# Variants of an antibody Fv against Chitinophaga phosphoribosylpyrophosphate synthetase

The target was phosphoribosylpyrophosphate synthetase from Chitinophaga: MKDYVSLAAALQELYNNGYCVDFTTDTVCLYCGEYDIRLDPEDFHIDEYVELTASAGSDAGKIVYAITSISGEKGTLVLNAGTYIASINARMARKLRLDQ

The starting Fv, numbered sequentially along each chain: VH: EVQLLESGGGLVQPGGSLRLSCAASGFTVSSYLMSWVRQAPGKGLEWVSSISRSRDRTYYADSVKGRFTISRDNSKNTLYLQMNSLRAEDTAVYYCARHGLSELGLRTGMDVWGQGTTVTVSS VL: QAVLTQPASLSASPGASASLTCTLRSGDLVYIKNVYWYQQKPGSPPQYLLRYFNDKHKQQGSGVPSRFSGSKDASANAGILLISGLQSEDEADYYCMISLNDEFVFGGGTKLTVL

All structures and binding outcomes here were computed predictions, with no experiment behind them.

1. Light-chain Y31F/F53A was predicted to improve binding over the start. The starting Fv could not be placed reliably on the target, whereas the mutant settled with light-chain Phe31 against target Gln12 and light-chain Ala53 just grazing target Tyr15. Losing a hydroxyl or a bulky ring may have eased the fit, but the two changes were not tested apart. This mutant became the reference.

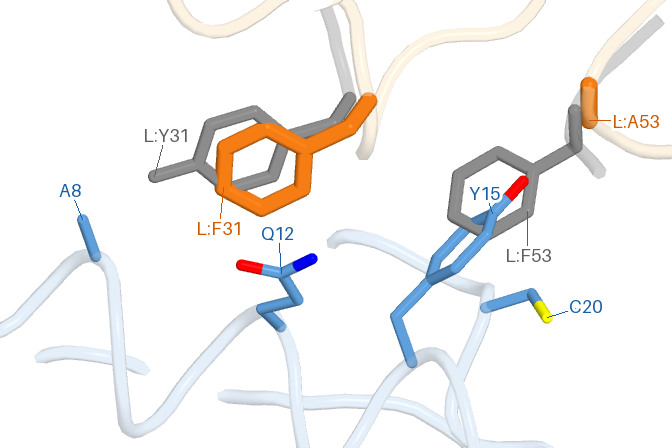
Light-chain Y31F/F53A, with old side chains in gray, new ones in orange, and target Ala8, Gln12, Tyr15 and Cys20 in blue. Throughout, dashed lines are the polar contacts of just the one model drawn; the text goes by what most predictions agree on, which may be fewer bonds.

2. Light-chain S99K/F104N was predicted to impair binding severely. In the reference, both of these CDR-L3 residues lay against target Glu34; the mutant had no dependable placement and was dropped. A lysine might seem a natural partner for glutamate, but its length, the loss of the phenyl ring, or both may have spoiled the fit.

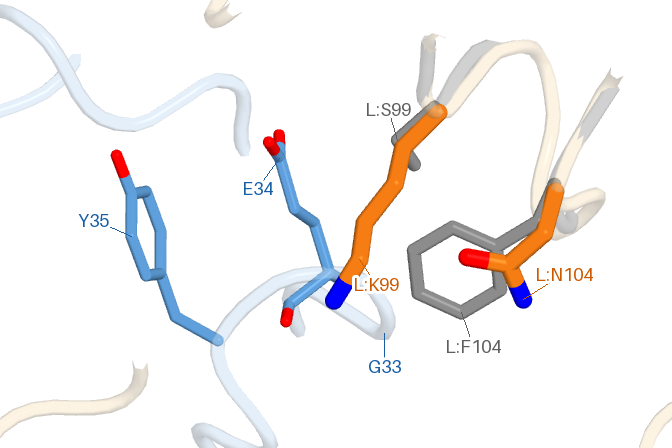
Light-chain S99K/F104N laid onto the reference pose, with target Gly33, Glu34 and Tyr35.

3. Heavy-chain L33G/R107V also greatly impaired predicted binding. Heavy-chain Leu33 had rested on target Asp36, while heavy-chain Arg107 only brushed target Glu34, Tyr35 and Asp36. No clear binding mode remained. The leucine had the firmer contact to lose, though this pair alone could not assign the blame.

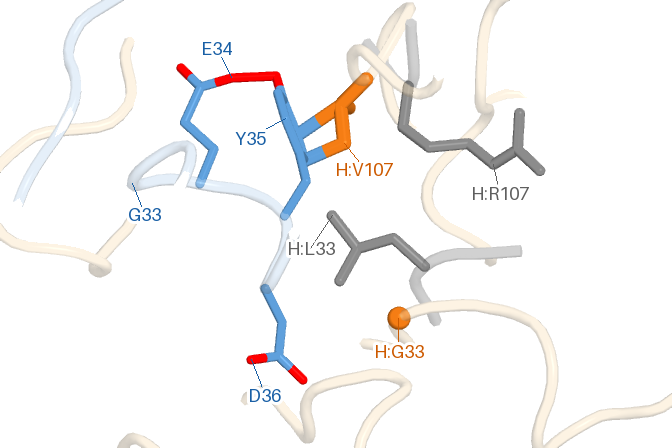
Heavy-chain L33G/R107V beside target Gly33, Glu34, Tyr35 and Asp36.

4. Heavy-chain L104G was predicted to improve binding and was carried forward. Neither leucine nor glycine made a persistent contact with the target from this CDR-H3 position, so the contacts did not explain the gain. An indirect effect on the shape of the loop was one possibility.

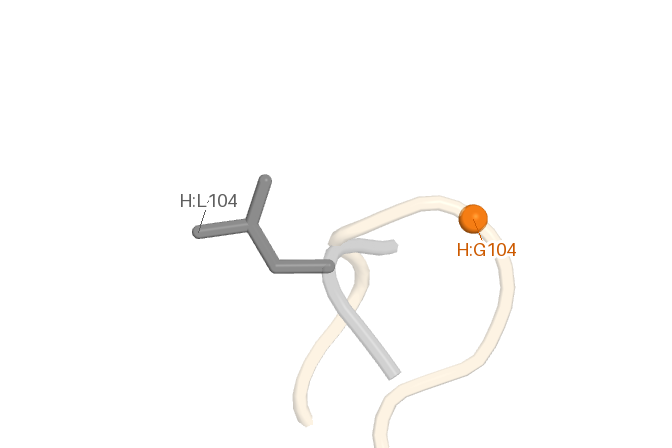
Heavy-chain L104G, with the earlier binder laid onto the new pose and no target residue near enough to draw.

5. Combining heavy-chain S52Y with light-chain S99R was predicted to impair binding badly. The heavy-chain serine had lightly touched target Asp36, and the light-chain serine had sat against target Glu34. With both enlarged, the Fv found no convincing position, which suggested crowding at one site or both.

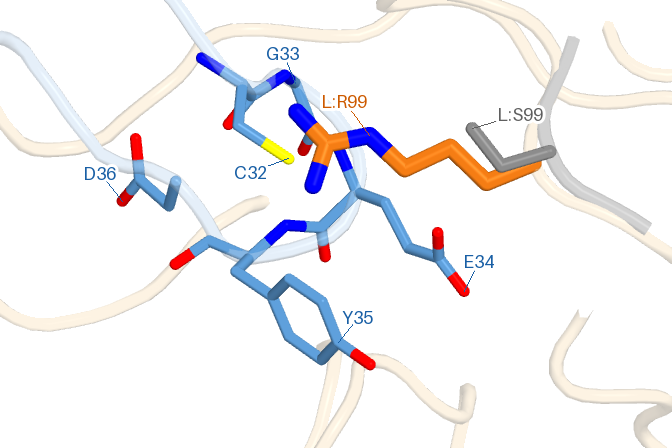
Light-chain S99R laid onto the reference pose, with target Cys32 through Asp36.

6. Light-chain D102S improved predicted binding and gave the next reference. The aspartate had hydrogen-bonded to target Thr24 and the backbone of target Gly33. Serine gave up Thr24, kept the backbone bond and leaned on target Tyr31. Heavy-chain Tyr59 now met that tyrosine too, although heavy-chain Arg57 came close to the like charge of target Arg38. The gain may have come from the new packing or from removing a negative charge beside an acidic surface.

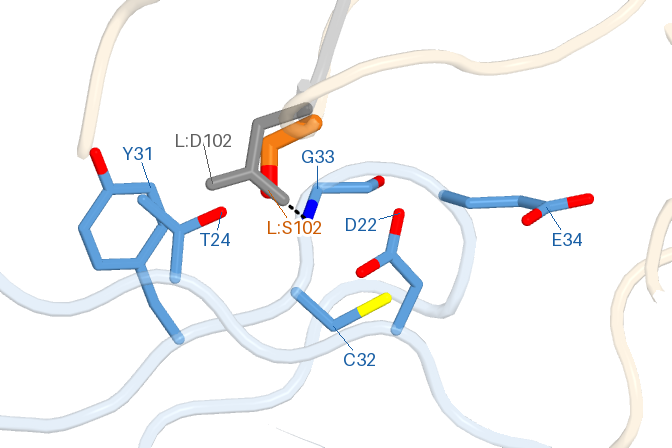
Light-chain D102S among target Asp22, Thr24, Tyr31, Cys32, Gly33 and Glu34.

7. Light-chain S99R, this time alone, was predicted to impair binding severely. Serine had fitted against target Glu34, and with arginine the complex lost its defined arrangement. The position probably had too little room for a long side chain, even one of complementary charge.

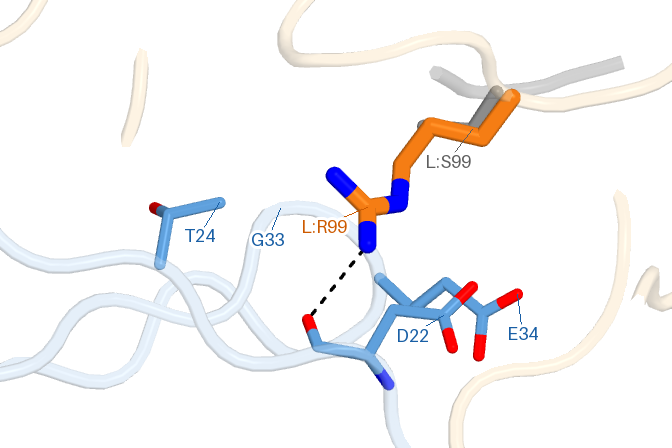
Light-chain S99R near target Asp22, Thr24, Gly33 and Glu34.

8. With heavy-chain R53I and light-chain N101S, predicted binding was greatly impaired. Heavy-chain Ile53 kept the main-chain hydrogen bond and packing with target Asp36 but could not replace the arginine's salt bridge, and heavy-chain Leu33 lost its contact with the same aspartate. Light-chain residue 101 skimmed target Asp22 and Thr24 both before and after. The loosened hold on Asp36 was thus the likelier cause, though neither change was isolated.

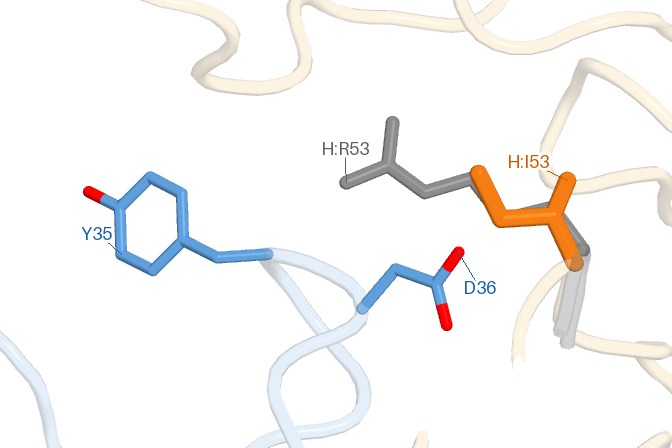
Heavy-chain R53I beside target Tyr35 and Asp36.

9. Light-chain N34L was predicted to impair binding sharply. This CDR-L1 asparagine had hydrogen-bonded to target Glu34 and Tyr35, and the mutant could not be positioned with any certainty. Leucine, similar in size but without the amide, presumably left those polar groups short of a partner.

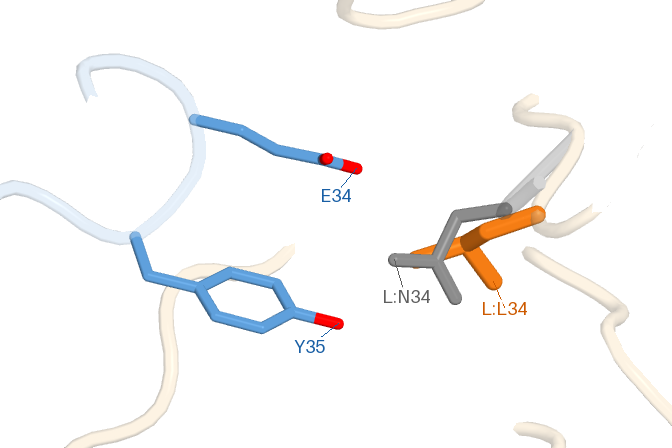
Light-chain N34L laid onto the reference pose, with target Glu34 and Tyr35.

10. Light-chain Y36F likewise caused a large loss of predicted binding. The tyrosine had both lain against target Glu34 and hydrogen-bonded to it, and with phenylalanine no reliable complex emerged. Since only the hydroxyl was removed, that bond appeared to matter greatly, as would be expected if the carboxylate was partly shielded from water.

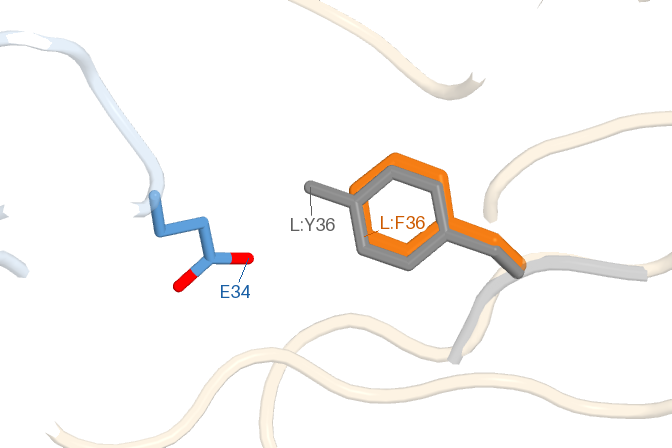
Light-chain Y36F laid onto the reference pose, with target Glu34.

11. Heavy-chain S52D/R57Y was predicted to impair binding heavily. In CDR-H2, Ser52 had been just within reach of target Asp36, while Arg57 formed a salt bridge with target Asp26 and rested on target Tyr31. The mutant had no settled orientation. Any relief of repulsion from target Arg38 was apparently outweighed by losing the bridge, placing an acid beside Asp36, or both.

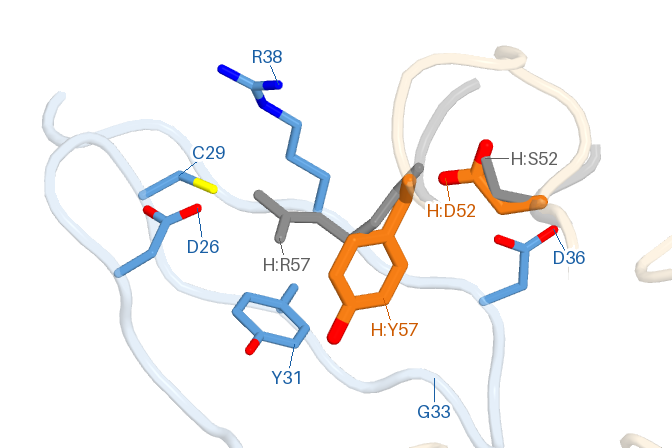
Heavy-chain S52D/R57Y laid onto the reference pose, with target Asp26, Cys29, Tyr31, Gly33, Asp36 and Arg38.

12. Heavy-chain R107S was predicted to improve binding, and the mutant became the reference. Arginine had hydrogen-bonded to the backbone of target Glu34 and lain against target Tyr35. Serine stayed against Tyr35 and bonded to it main chain to main chain. Heavy-chain Leu106 now reached target Ile37 and Glu73, and heavy-chain Ser52 gained a hydrogen bond to target Asp36. In exchange, light-chain Leu29 left target Ala8, and light-chain Ile32 left target Leu11 and Tyr15. The smaller residue seemed to let the heavy chain seat more closely.

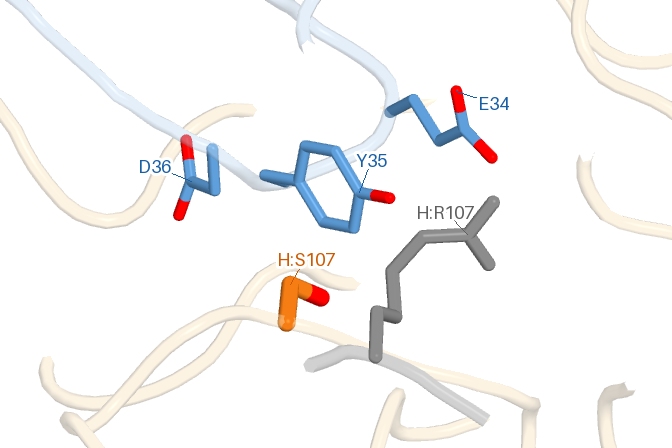
Heavy-chain R107S beside target Glu34, Tyr35 and Asp36.

13. Heavy-chain S107N with light-chain S99K strongly impaired predicted binding. The serines had engaged target Tyr35 and Glu34, respectively, and replacing them left no trustworthy placement. Given the result with arginine at light-chain position 99, lysine was a reasonable suspect, but the effect of the asparagine remained unresolved.

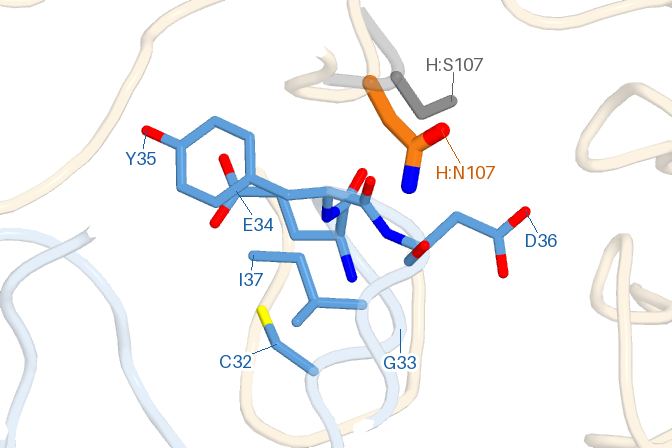
Heavy-chain S107N laid onto the reference pose, with target Cys32 through Ile37.

14. Heavy-chain R53K left predicted binding about the same, and the reference kept its arginine. Lysine preserved the salt bridge and hydrogen bonds with target Asp36, though not the packing. Heavy-chain Asp56 gained a salt bridge to target Arg38, heavy-chain Arg55 drew away from that arginine, and heavy-chain Ser52 lost its bond to Asp36. Together with the isoleucine mutant, this suggested that positive charge was the main need at position 53.

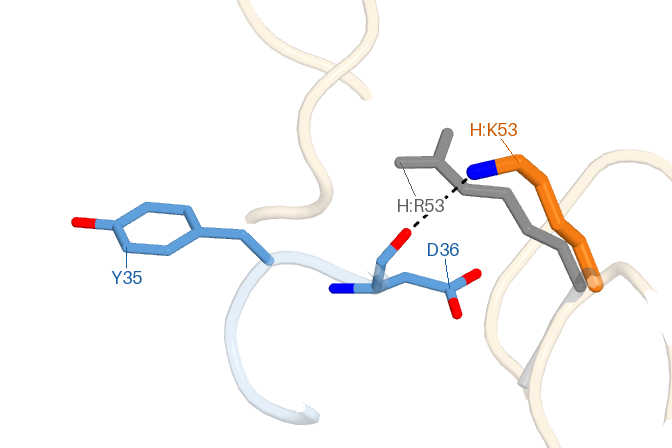
Heavy-chain R53K beside target Tyr35 and Asp36.

15. On its own, heavy-chain S52Y was predicted to impair binding drastically. The serine had been hydrogen-bonded to target Asp36, and the tyrosine mutant had no well-defined binding mode. Tyrosine offered a hydroxyl too, but on a ring that was probably too large for the space.

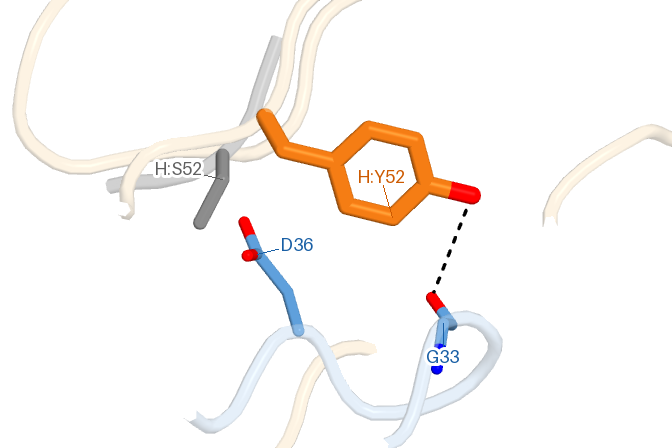
Heavy-chain S52Y near target Gly33 and Asp36.

16. Heavy-chain L33R was predicted to impair binding greatly. Like leucine, arginine lay against target Asp36, and it added a hydrogen bond to the backbone of target Gly33. Light-chain Asn34 and Ala53 also gained interactions with target Glu34 and Tyr15, respectively. However, heavy-chain Ser52 lost its bond to Asp36, and heavy-chain Tyr59 came off target Tyr31 and Gly33. The long, charged side chain may have cost its neighbours more than it contributed.

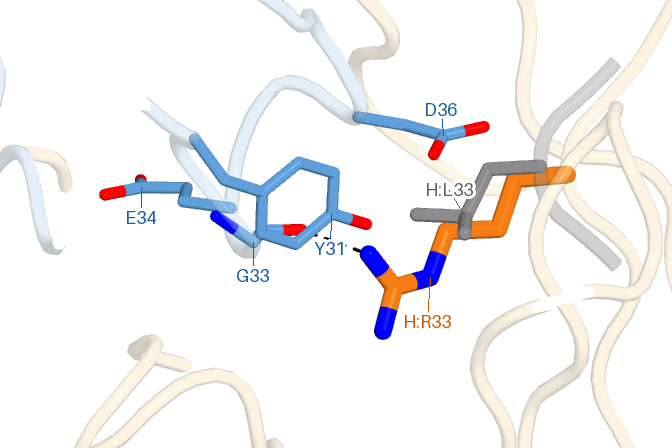
Heavy-chain L33R among target Tyr31, Gly33, Glu34 and Asp36.

17. Heavy-chain L33G alone severely impaired predicted binding. Glycine offered nothing in place of the leucine's contact with target Asp36, and heavy-chain Arg53 lost its hydrogen bond to that residue's backbone. With both glycine and arginine faring poorly, leucine appeared to supply enough bulk to support this site without disturbing it.

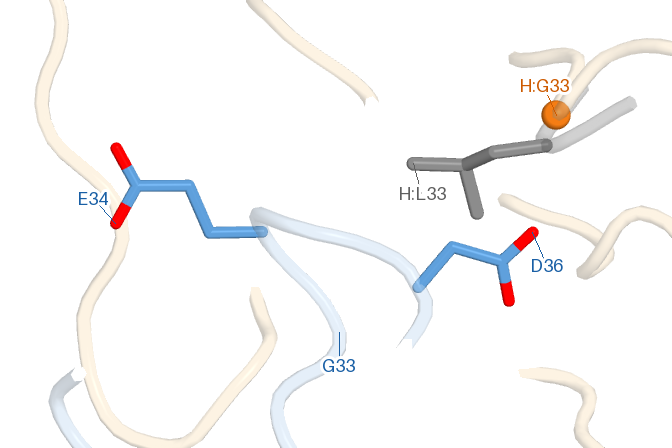
Heavy-chain L33G near target Gly33, Glu34 and Asp36.

The best design overall was mutant 12, carrying heavy-chain L104G/R107S and light-chain Y31F/F53A/D102S. It had a confidently modelled interface and was predicted to bind far better than the start.

Its sequence: VH: EVQLLESGGGLVQPGGSLRLSCAASGFTVSSYLMSWVRQAPGKGLEWVSSISRSRDRTYYADSVKGRFTISRDNSKNTLYLQMNSLRAEDTAVYYCARHGLSEGGLSTGMDVWGQGTTVTVSS VL: QAVLTQPASLSASPGASASLTCTLRSGDLVFIKNVYWYQQKPGSPPQYLLRYANDKHKQQGSGVPSRFSGSKDASANAGILLISGLQSEDEADYYCMISLNSEFVFGGGTKLTVL

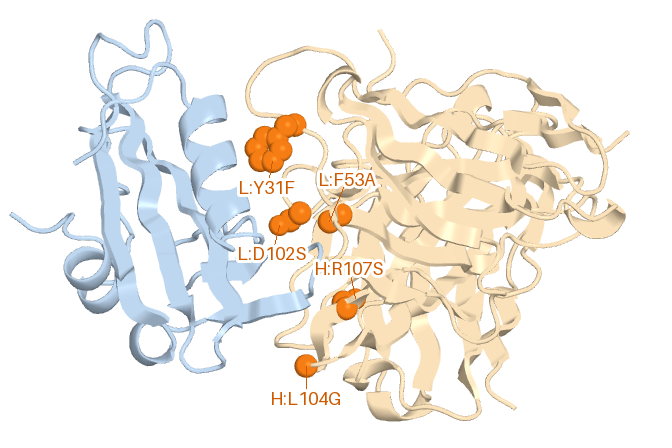
The whole final complex, with the target in pale blue, the binder in pale orange and side chains that differ from the start as orange spheres.

The predictions favored a binder fitted closely around target Glu34, Tyr35 and Asp36. At Glu34 this meant neutral hydrogen-bond donors, light-chain Asn34 and Tyr36, together with a small light-chain Ser99. Light-chain Phe104 also lined this site but was never changed alone. At Asp36 they favored a medium-sized hydrophobic residue at heavy-chain 33, a small polar one at heavy-chain 52, and arginine or lysine at heavy-chain 53. Between the two acids, a small heavy-chain Ser107 paired with the backbone of Tyr35, with heavy-chain Leu106 alongside and glycine preferred to leucine at heavy-chain 104.

Around this core, the favored design set light-chain Leu29 and Phe31 against the target helix from Leu7 to Tyr15, heavy-chain Tyr59 against target Tyr31, and an uncharged light-chain Ser102 against target Gly33. Light-chain Lys33 and heavy-chain Arg57 formed salt bridges with target Asp22 and Asp26, respectively, though their individual worth was not tested.

The predictions argued against removing the donors to Glu34, stripping the leucine beside Asp36, or putting bulky residues at heavy-chain 52 or light-chain 99. Acidic as the site was, arginine at light-chain 99 or heavy-chain 33 greatly impaired predicted binding, so positive charge appeared to be favored only where the side chain also fitted.